# Fitting an antibody to the loops of C1q subunit A

A surface made mostly of loops poses a mixed chemical problem: exposed backbone and charged groups need partners to replace the water they lose, while neighbouring nonpolar side chains need cover. Here that surface belongs to the C1q domain of human complement C1q subcomponent subunit A, and the binder is an antibody Fv. All structures and outcomes below are computed predictions, unverified by experiment.

Target sequence: KDQPRPAFSAIRRNPPMGGNVVIFDTVITNQEEPYQNHSGRFVCTVPGYYYFTFQVLSQWEICLSIVSSSRGQVRRSLGFCDTTNKGLFQVVSGGMVLQLQQGDQVWVEKDPKKGHIYQGSEADSVFSGFLIFPSA

Starting antibody: VH: EVQLVQSGAEVKKPGSSVKVSCKASGYTSDSTLISWVRQAPGQGLEWMGEINPASGKTYYAQKFQGRVTITADESTSTAYMELSSLRSEDTAVYYCARSYSDETAFLYWGQGTLVTVSS VL: NFMLTQPHSVSESPGKTVTISCTRSSGSIRRDGVQWYQQRPGSAPTTVIYRDKKRPSGVPDRFSGSIDSSSNSASLTISGLKTEDEADYYCQSFDGYNYGYVFGGGTKLTVL

In silico complex, binder last:
């Protein structure tokens, strides 16, 4: 008997703007459909250890965090930042392993003080995650 | 519904300053950016500068650097644009406009404020 | 810095199609993208196209936008022209390298 194997990758094509949750509106892969593309949130159904990563394109200052919530408690990574403000294209990347319980959520959040994200069509920004192994 | 409501028309003398306000109502987010764009009579649109209300960070068009100051009061959701050393050429309608840190389009515009600089 | 060049005026009859061009002098218009605004006399501008070709809610689908990378230009196309479309139209792009917004000079559309 095989357990579900959640995995997703989503990119930005026409995301709603505003707010601090970075929404990756267009699904490339959404096995077991853990990623909610209109809210930008991964929702855990299989308890276990997960890897999450993002690559986000910007030309100005940007700081992003991987954020999780569990039973009303919110945890944030330290910021993954590029504070170069010279207009050059840059990719900010971050990643971490999280142990999750059923119902926990994970998303990417931008710092509103440093939140510039490229919106053009010439390159993609992506958020991905997958189950490494379930908890016993 | 997002609305940007600006202060009323002003008549100023050359050499003075004007301060125009722009109050956001409806949806407001921390990633909101407020720009000021002016339009002289019979002329096109001209970007003056922008503020990120969350950080207070500003960017100004080179033409206005040194004469324009843009500020924001996050507690009242109001941005301000002050233009100093006014000349007759500064007679224009001044608009505030809203974009986002992840969207460079001006999707919402204020109604405009006419500033007349008479000699 | 770059300039966005638009024709000063265009005209066309009701029911027909008009195209307004916007040519960028340097740097890639496709990379930085283009927005279009409509301004009726005495009114604030309103957005009719953003992100090159997307329409905000409430804008009729007879408004469309396109990019031509070979000529480094964008176009606003209005089909099925109505008298209410008579307005000034501005293109706008963002200067990602120098942090600033650039508007075209504007095009007066007359519907005869």
């Amino acid at each position: 008997k095989d357990q579900p194997r959640p995995a997703f990758s989503a990119i930005r094509r026409n995301p709603p703007m505003g707010g601090n949750v970075v929404i990756f509106d267009t699904v490339i892969t959404n096995q077991e459909e853990p990623y909610q593309n209109h809210s930008g949130r991964f929702v855990c159904t299989v308890p276990g250890y997960y890897y999450f990563t993002f690559q986000v394109l910007s030309q100005w200052e940007i700081c992003l965090s991987i954020v999780s919530s569990s039973r009303g408690q919110v945890r944030r990574s330290l910021g993954f930042c590029d504070t170069t403000n010279k207009g050059l294209f840059q990719v900010v990347s971050g990643g971490m392993v999280l142990q999750l319980q059923q119902g926990d959520q994970v998303w990417v959040e931008k710092d509103p003080k440093k939140g510039h994200i490229y919106q053009g069509s010439e390159a993609d920004s992506v958020f991905s995650g997958f189950l490494i192994f379930p908890s016993a | 519904e997002v609305q940007l409501v600006q202060s009323g028309a002003e008549v100023k003398k050359p050499g003075s300053s004007v301060k125009v306000s722009c109050k956001a109502s409806g949806y407001t987010s921390d990633s909101t950016l407020i720009s000021w764009v002016r339009q002289a009579p019979g002329q096109g649109l001209e970007w003056m500068g922008e503020i990120n209300p969350a950080s207070g960070k500003t960017y100004y068009a080179q033409k206005f650097q040194g004469r324009v100051t843009i500020t924001a009061d996050e507690s009242t959701s109001t941005a301000y644009m002050e233009l100093s050393s006014l000349r007759s050429e500064d007679t224009a309608v001044y608009y505030c406009a809203r974009s986002y840190s992840d969207e460079t389009a001006f999707l919402y515009w204020g109604q405009g404020t006419l500033v007349t600089v008479s000699s | 810095n770059f300039m966005l060049t638009q024709p000063h005026s265009v005209s066309e009859s009701p029911g027909k199609t008009v195209t307004i061009s916007c040519t960028r002098s340097s740097g890639s218009i496709r990379r930085d993208g283009v927005q279009w605004y409509q301004q009726r006399p005495g009114s604030a501008p309103t957005t009719v196209i953003y992100r090159d070709k997307k329409r905000p809610s409430g804008v009729p689908d007879r408004f469309s936008g396109s990019i031509d990378s070979s000529s480094n230009s964008a176009s606003l196309t209005i089909s099925g022209l109505k008298t209410e479309d008579e307005a000034d139209y501005y293109c706008q792009s963002f200067d990602g390298y120098n942090y600033g917004y650039v508007f075209g000079g504007g095009t007066k559309l007359t519907v005869l």

Numbering runs sequentially along each chain, not by an antibody scheme. Each variant is compared with the parent sequence, the best design so far.

## Heavy-chain p.Ser55Gln

Heavy-chain Ser55, in CDR-H2, rests against target Lys113. Is binding with glutamine predicted to be tighter, looser or the same?

Much looser, in the model. No reliable bound arrangement emerges, so contacts cannot explain why, and serine stays.

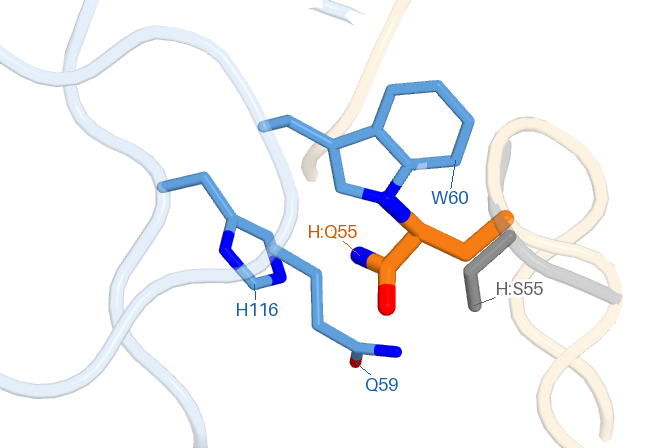
Heavy-chain p.Ser55Gln, with the old binder overlaid on the new pose, shows the old side chain in gray, the new in orange, and target Gln59, Trp60 and His116 in blue. Only one of the repeated predictions is pictured each time, with dashes for its possible hydrogen bonds; the text counts only contacts that most of the models share.

## Heavy-chain p.Ser31Asp

Heavy-chain Ser31, in CDR-H1, hydrogen-bonds to the backbone of target Gly19. Is aspartate enhancing, neutral or detrimental for predicted affinity?

Enhancing, and this variant becomes the parent sequence. Aspartate keeps the hydrogen bond, packs against target Gly18, Gly19 and Lys110, and forms a salt bridge with that lysine. Pairing opposite charges probably supplies the gain.

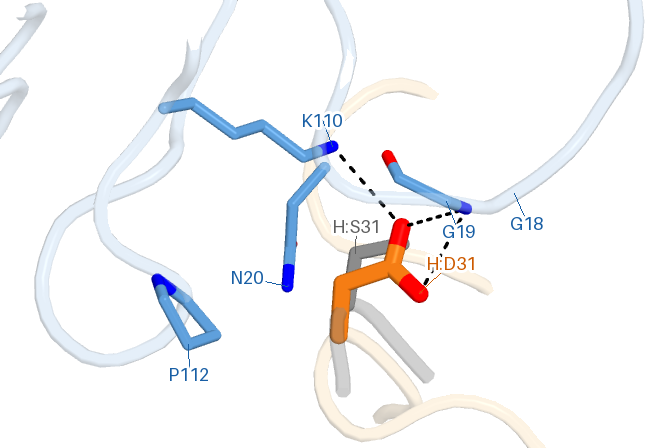
Heavy-chain p.Ser31Asp is shown with target Gly18, Gly19, Asn20, Lys110 and Pro112.

## Light-chain p.Gly96Leu

The backbone of light-chain Gly96, in CDR-L3, hydrogen-bonds to target Trp60. If we introduce leucine, should we expect improvement?

No, expect a steep decline. The variant has no dependable pose to inspect. Glycine, which stays, may permit a backbone shape or close approach that leucine cannot.

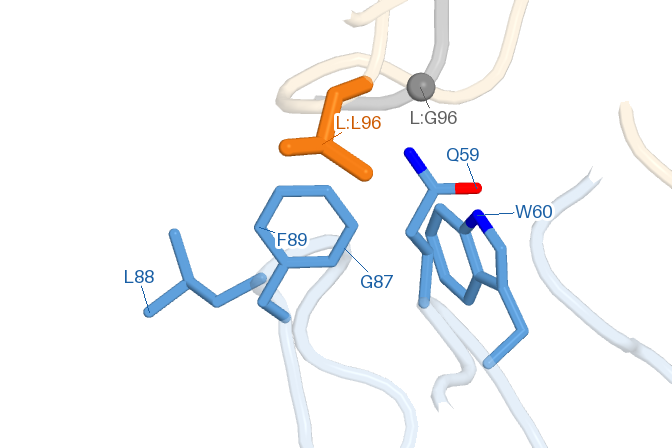
Light-chain p.Gly96Leu is shown with target Gln59, Trp60, Gly87, Leu88 and Phe89.

## Light-chain p.Tyr99Leu

Light-chain Tyr99, also in CDR-L3, lies against target Trp60. Is the leucine variant an improvement over the parent sequence?

No, it is a large predicted step backward. Leucine still touches target Trp60 and adds His116, but heavy-chain Ala54 loses target Pro112 and Lys113. A flat aromatic ring may seat the antibody against tryptophan better than a branched side chain does.

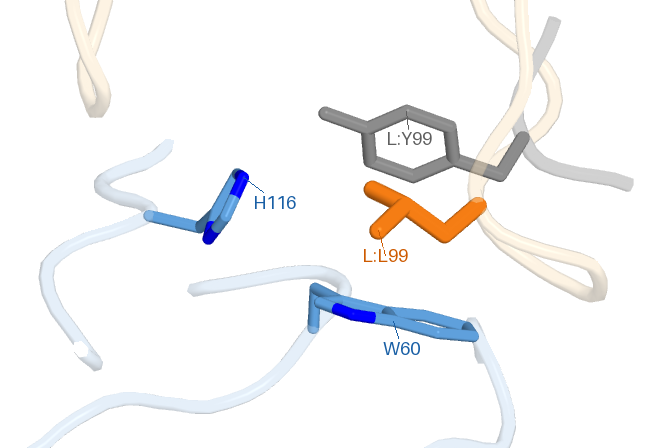
Light-chain p.Tyr99Leu is shown with target Trp60 and His116.

## Heavy-chain p.Asp30Val

Heavy-chain Asp30, in CDR-H1, hydrogen-bonds to target Asn20 and touches Pro112. What is the verdict on valine: tighter, looser or the same?

Predicted binding is about the same, so aspartate stays. Valine keeps the proline contact without the hydrogen bond, suggesting that this bond contributes little.

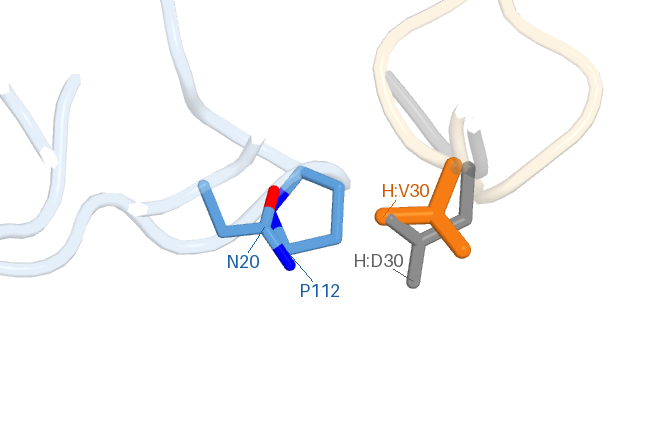
Heavy-chain p.Asp30Val is shown with target Asn20 and Pro112.

## Light-chain p.Arg30Tyr

Light-chain Arg30, in CDR-L1, leans on target Glu122. How should we classify tyrosine: enhancing, neutral or detrimental?

Neutral in the prediction, and it is not kept. Tyrosine covers target Ser121 and Glu122, while light-chain Arg31 loses its contact with that glutamate. Gains and losses may cancel.

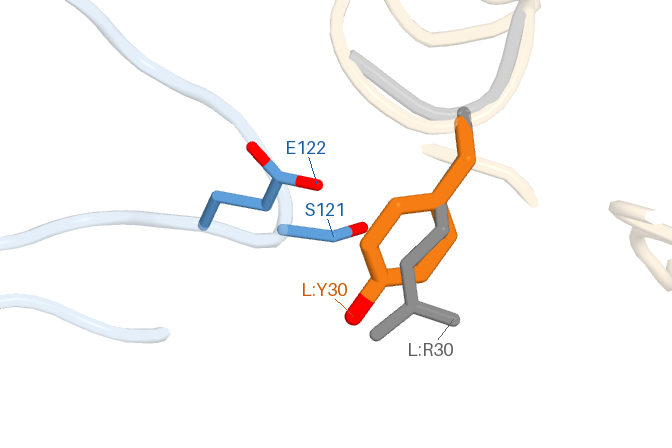
Light-chain p.Arg30Tyr is shown with target Ser121 and Glu122.

## Heavy-chain p.Ser29Gln

In the parent sequence, heavy-chain Ser29 of CDR-H1 only grazes target Gly18 and Gly19. Should we expect glutamine to improve the binder?

No, expect no meaningful change, so serine stays. Glutamine brushes the same glycines and target Met17, probably too lightly for its extra length to matter.

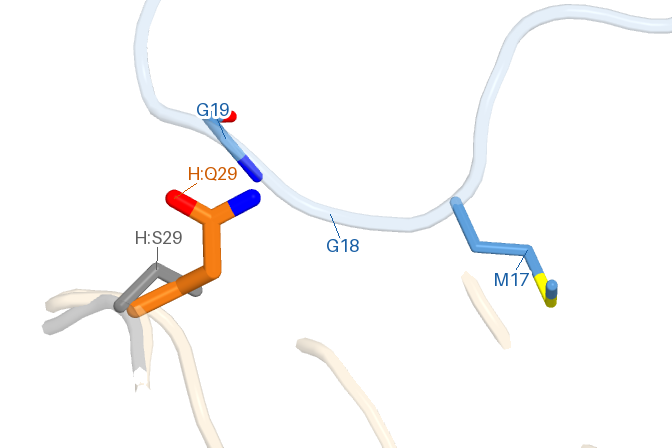
Heavy-chain p.Ser29Gln is shown with target Met17, Gly18 and Gly19.

## Heavy-chain p.Asp30Tyr

Heavy-chain Asp30 still bonds to target Asn20 and touches Pro112. Does tyrosine improve on the parent sequence?

No, it is predicted to be on par and is set aside. Like valine, it retains only the proline contact, so the position appears tolerant of both size and charge.

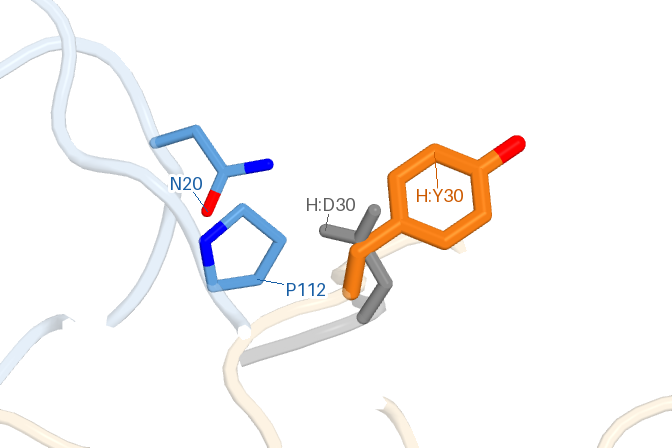
Heavy-chain p.Asp30Tyr is shown with target Asn20 and Pro112.

## Light-chain p.Arg51Tyr

Light-chain Arg51, in CDR-L2, hydrogen-bonds to target Asn14 and the Pro15 backbone, and packs against Gln119. With tyrosine, is modelled binding tighter, looser or the same?

Far looser, by prediction. Of those contacts, tyrosine keeps only target Gln119. Its single hydroxyl probably cannot replace arginine's fan of hydrogen-bond donors on a long, flexible arm.

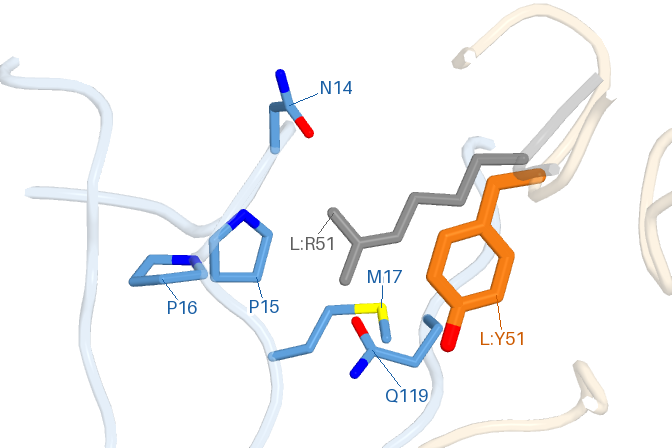
Light-chain p.Arg51Tyr is shown with target Asn14, Pro15, Pro16, Met17 and Gln119.

## Heavy-chain p.Ala54Ser

Heavy-chain Ala54, in CDR-H2, nestles against target Pro112 and Lys113. Is serine enhancing, neutral or detrimental?

Strongly detrimental to predicted affinity. Serine makes no lasting target contact, and heavy-chain Asn52 and Ser101 lose their hydrogen bonds to the target backbone. A hydroxyl is probably costly to bury where a methyl group meets proline.

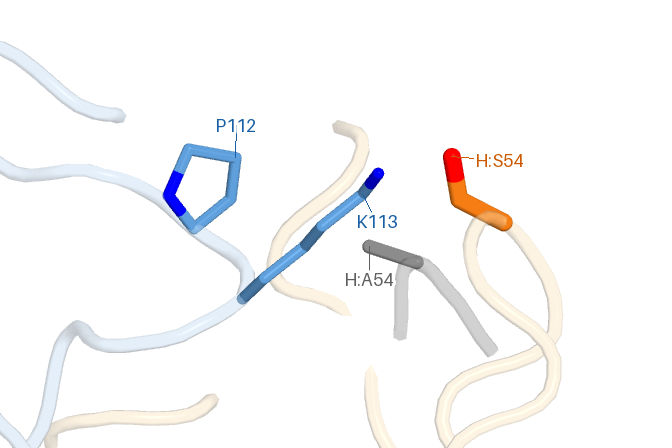
Heavy-chain p.Ala54Ser is shown with target Pro112 and Lys113.

## Light-chain p.Lys54Asn

Light-chain Lys54, in CDR-L2, lies alongside target Asn14. If we introduce asparagine, should the binder improve?

No, expect essentially no change, and lysine stays. Asparagine trades packing for a hydrogen bond to the same residue, apparently an even exchange.

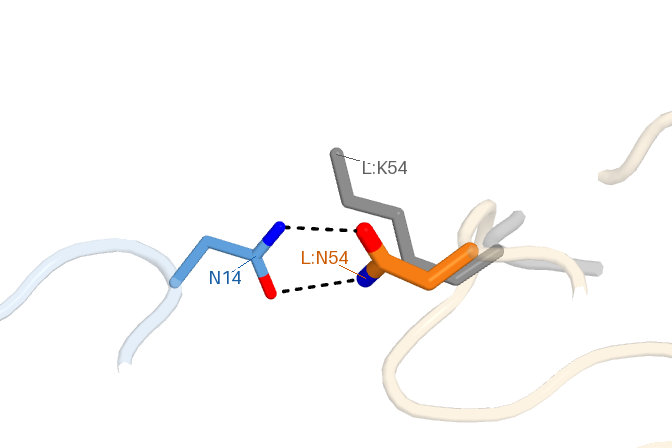
Light-chain p.Lys54Asn is shown with target Asn14.

## Heavy-chain p.Asp31Tyr

Heavy-chain Asp31 touches target Gly18, bonds to the Gly19 backbone and pairs with Lys110. Is the tyrosine variant an improvement?

No, it is a major predicted setback. Tyrosine packs against target Gly19, Asn20, Lys110 and Pro112, but loses the salt bridge and hydrogen bond. Broader contact seems a poor replacement for them.

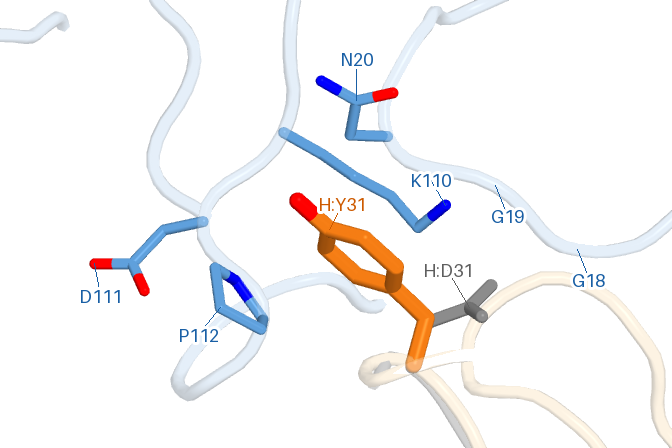
Heavy-chain p.Asp31Tyr is shown with target Gly18, Gly19, Asn20, Lys110, Asp111 and Pro112.

## Heavy-chain p.Tyr100Gln

Heavy-chain Tyr100, in CDR-H3, covers target Met17 and Gly18. What is the verdict on glutamine: tighter, looser or the same?

Much looser binding is predicted. The pose is too uncertain to read, though a polar amide plausibly covers methionine less well than an aromatic ring.

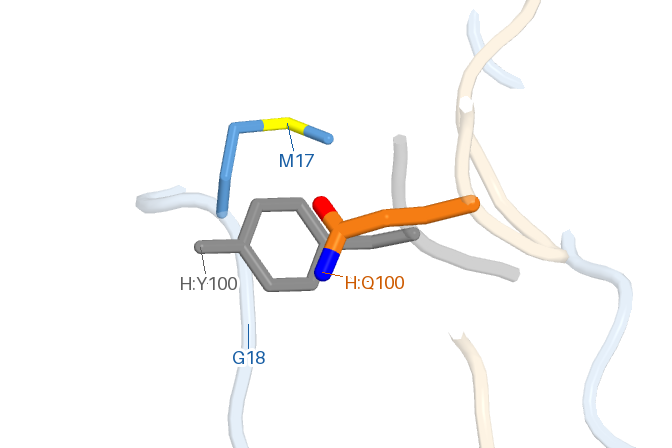
Heavy-chain p.Tyr100Gln is shown with target Met17 and Gly18.

## Light-chain p.Tyr97Ser

Light-chain Tyr97, in CDR-L3, skims target Gln59, Trp60, Lys86, Gly87 and Leu88. Is serine enhancing, neutral or detrimental?

Slightly enhancing in the model, and the substitution joins the parent sequence. Serine lightly touches the same target residues except Leu88. The contacts do not explain the gain, though shedding poorly packed bulk may help.

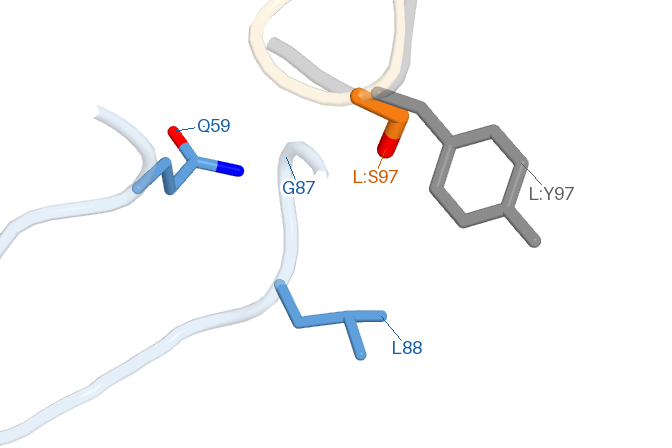
Light-chain p.Tyr97Ser is shown with target Gln59, Gly87 and Leu88.

## Light-chain p.Lys54Gln

Light-chain Lys54 still rests against target Asn14. Should we expect improvement from glutamine?

Yes, a slight improvement is expected, and it is carried forward. Glutamine both packs against target Asn14 and hydrogen-bonds to it. One methylene longer than asparagine, it may have the reach to do both jobs.

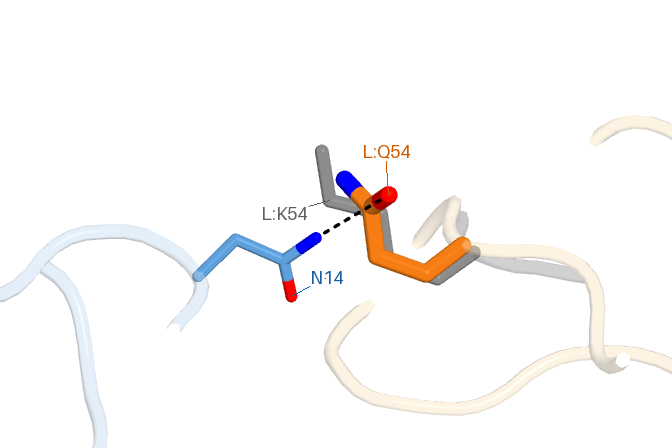
Light-chain p.Lys54Gln is shown with target Asn14.

## Heavy-chain p.Asp31Tyr with light-chain Ser97 and Gln54

In the updated parent sequence, heavy-chain Asp31 retains its contacts with target Gly18, Gly19 and Lys110. Is tyrosine an improvement in this setting?

No, it is a predicted step backward. Tyrosine packs broadly and now hydrogen-bonds to target Asn20 and the Lys110 backbone, yet this apparently fails to repay the lost salt bridge.

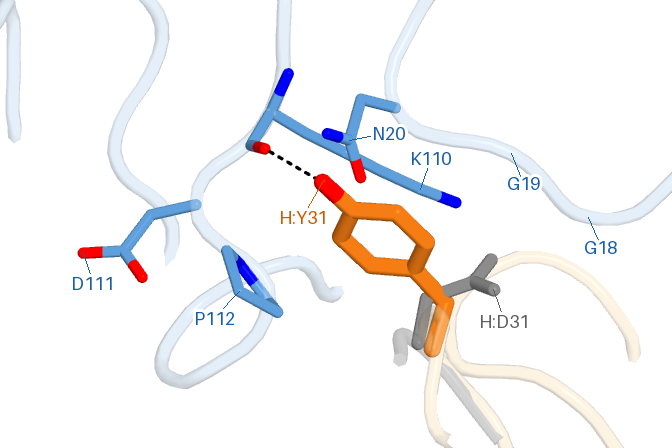
Heavy-chain p.Asp31Tyr is shown among target Gly18, Gly19, Asn20, Lys110, Asp111 and Pro112.

## Heavy-chain p.Ser31Asp with light-chain p.Lys54Gln and p.Tyr97Ser

The best design carries these three substitutions. It is predicted to be far better than the start, and its interface is modelled with confidence.

Final antibody: VH: EVQLVQSGAEVKKPGSSVKVSCKASGYTSDDTLISWVRQAPGQGLEWMGEINPASGKTYYAQKFQGRVTITADESTSTAYMELSSLRSEDTAVYYCARSYSDETAFLYWGQGTLVTVSS VL: NFMLTQPHSVSESPGKTVTISCTRSSGSIRRDGVQWYQQRPGSAPTTVIYRDKQRPSGVPDRFSGSIDSSSNSASLTISGLKTEDEADYYCQSFDGSNYGYVFGGGTKLTVL

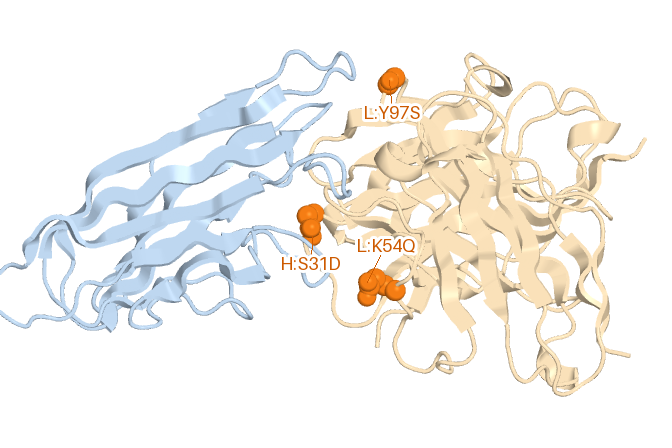
The whole final complex shows the target in pale blue and the binder in pale orange, with side chains that differ from the start as orange spheres.

## What this target wants from a binder

The predictions favor aspartate at heavy-chain 31, facing target Lys110. They favor aromatic rings at heavy-chain 100 and light-chain 99, against target Met17 and Trp60 respectively. Beside target Asn14, they prefer arginine at light-chain 51 and, slightly, glutamine at light-chain 54. Heavy-chain Asp102 also forms modelled salt bridges with target Arg12 and Lys110, although no variant tests it.

Small residues are favored at heavy-chain Ala54 and Ser55, light-chain Gly96 and, modestly, light-chain Ser97. Heavy-chain 29 and 30 and light-chain 30 tolerate the substitutions tried. The predictions argue against adding a hydroxyl at heavy-chain 54, enlarging heavy-chain 55 or light-chain 96, removing the rings that cover methionine and tryptophan, or trading the polar contacts of heavy-chain Asp31 and light-chain Arg51 for aromatic bulk.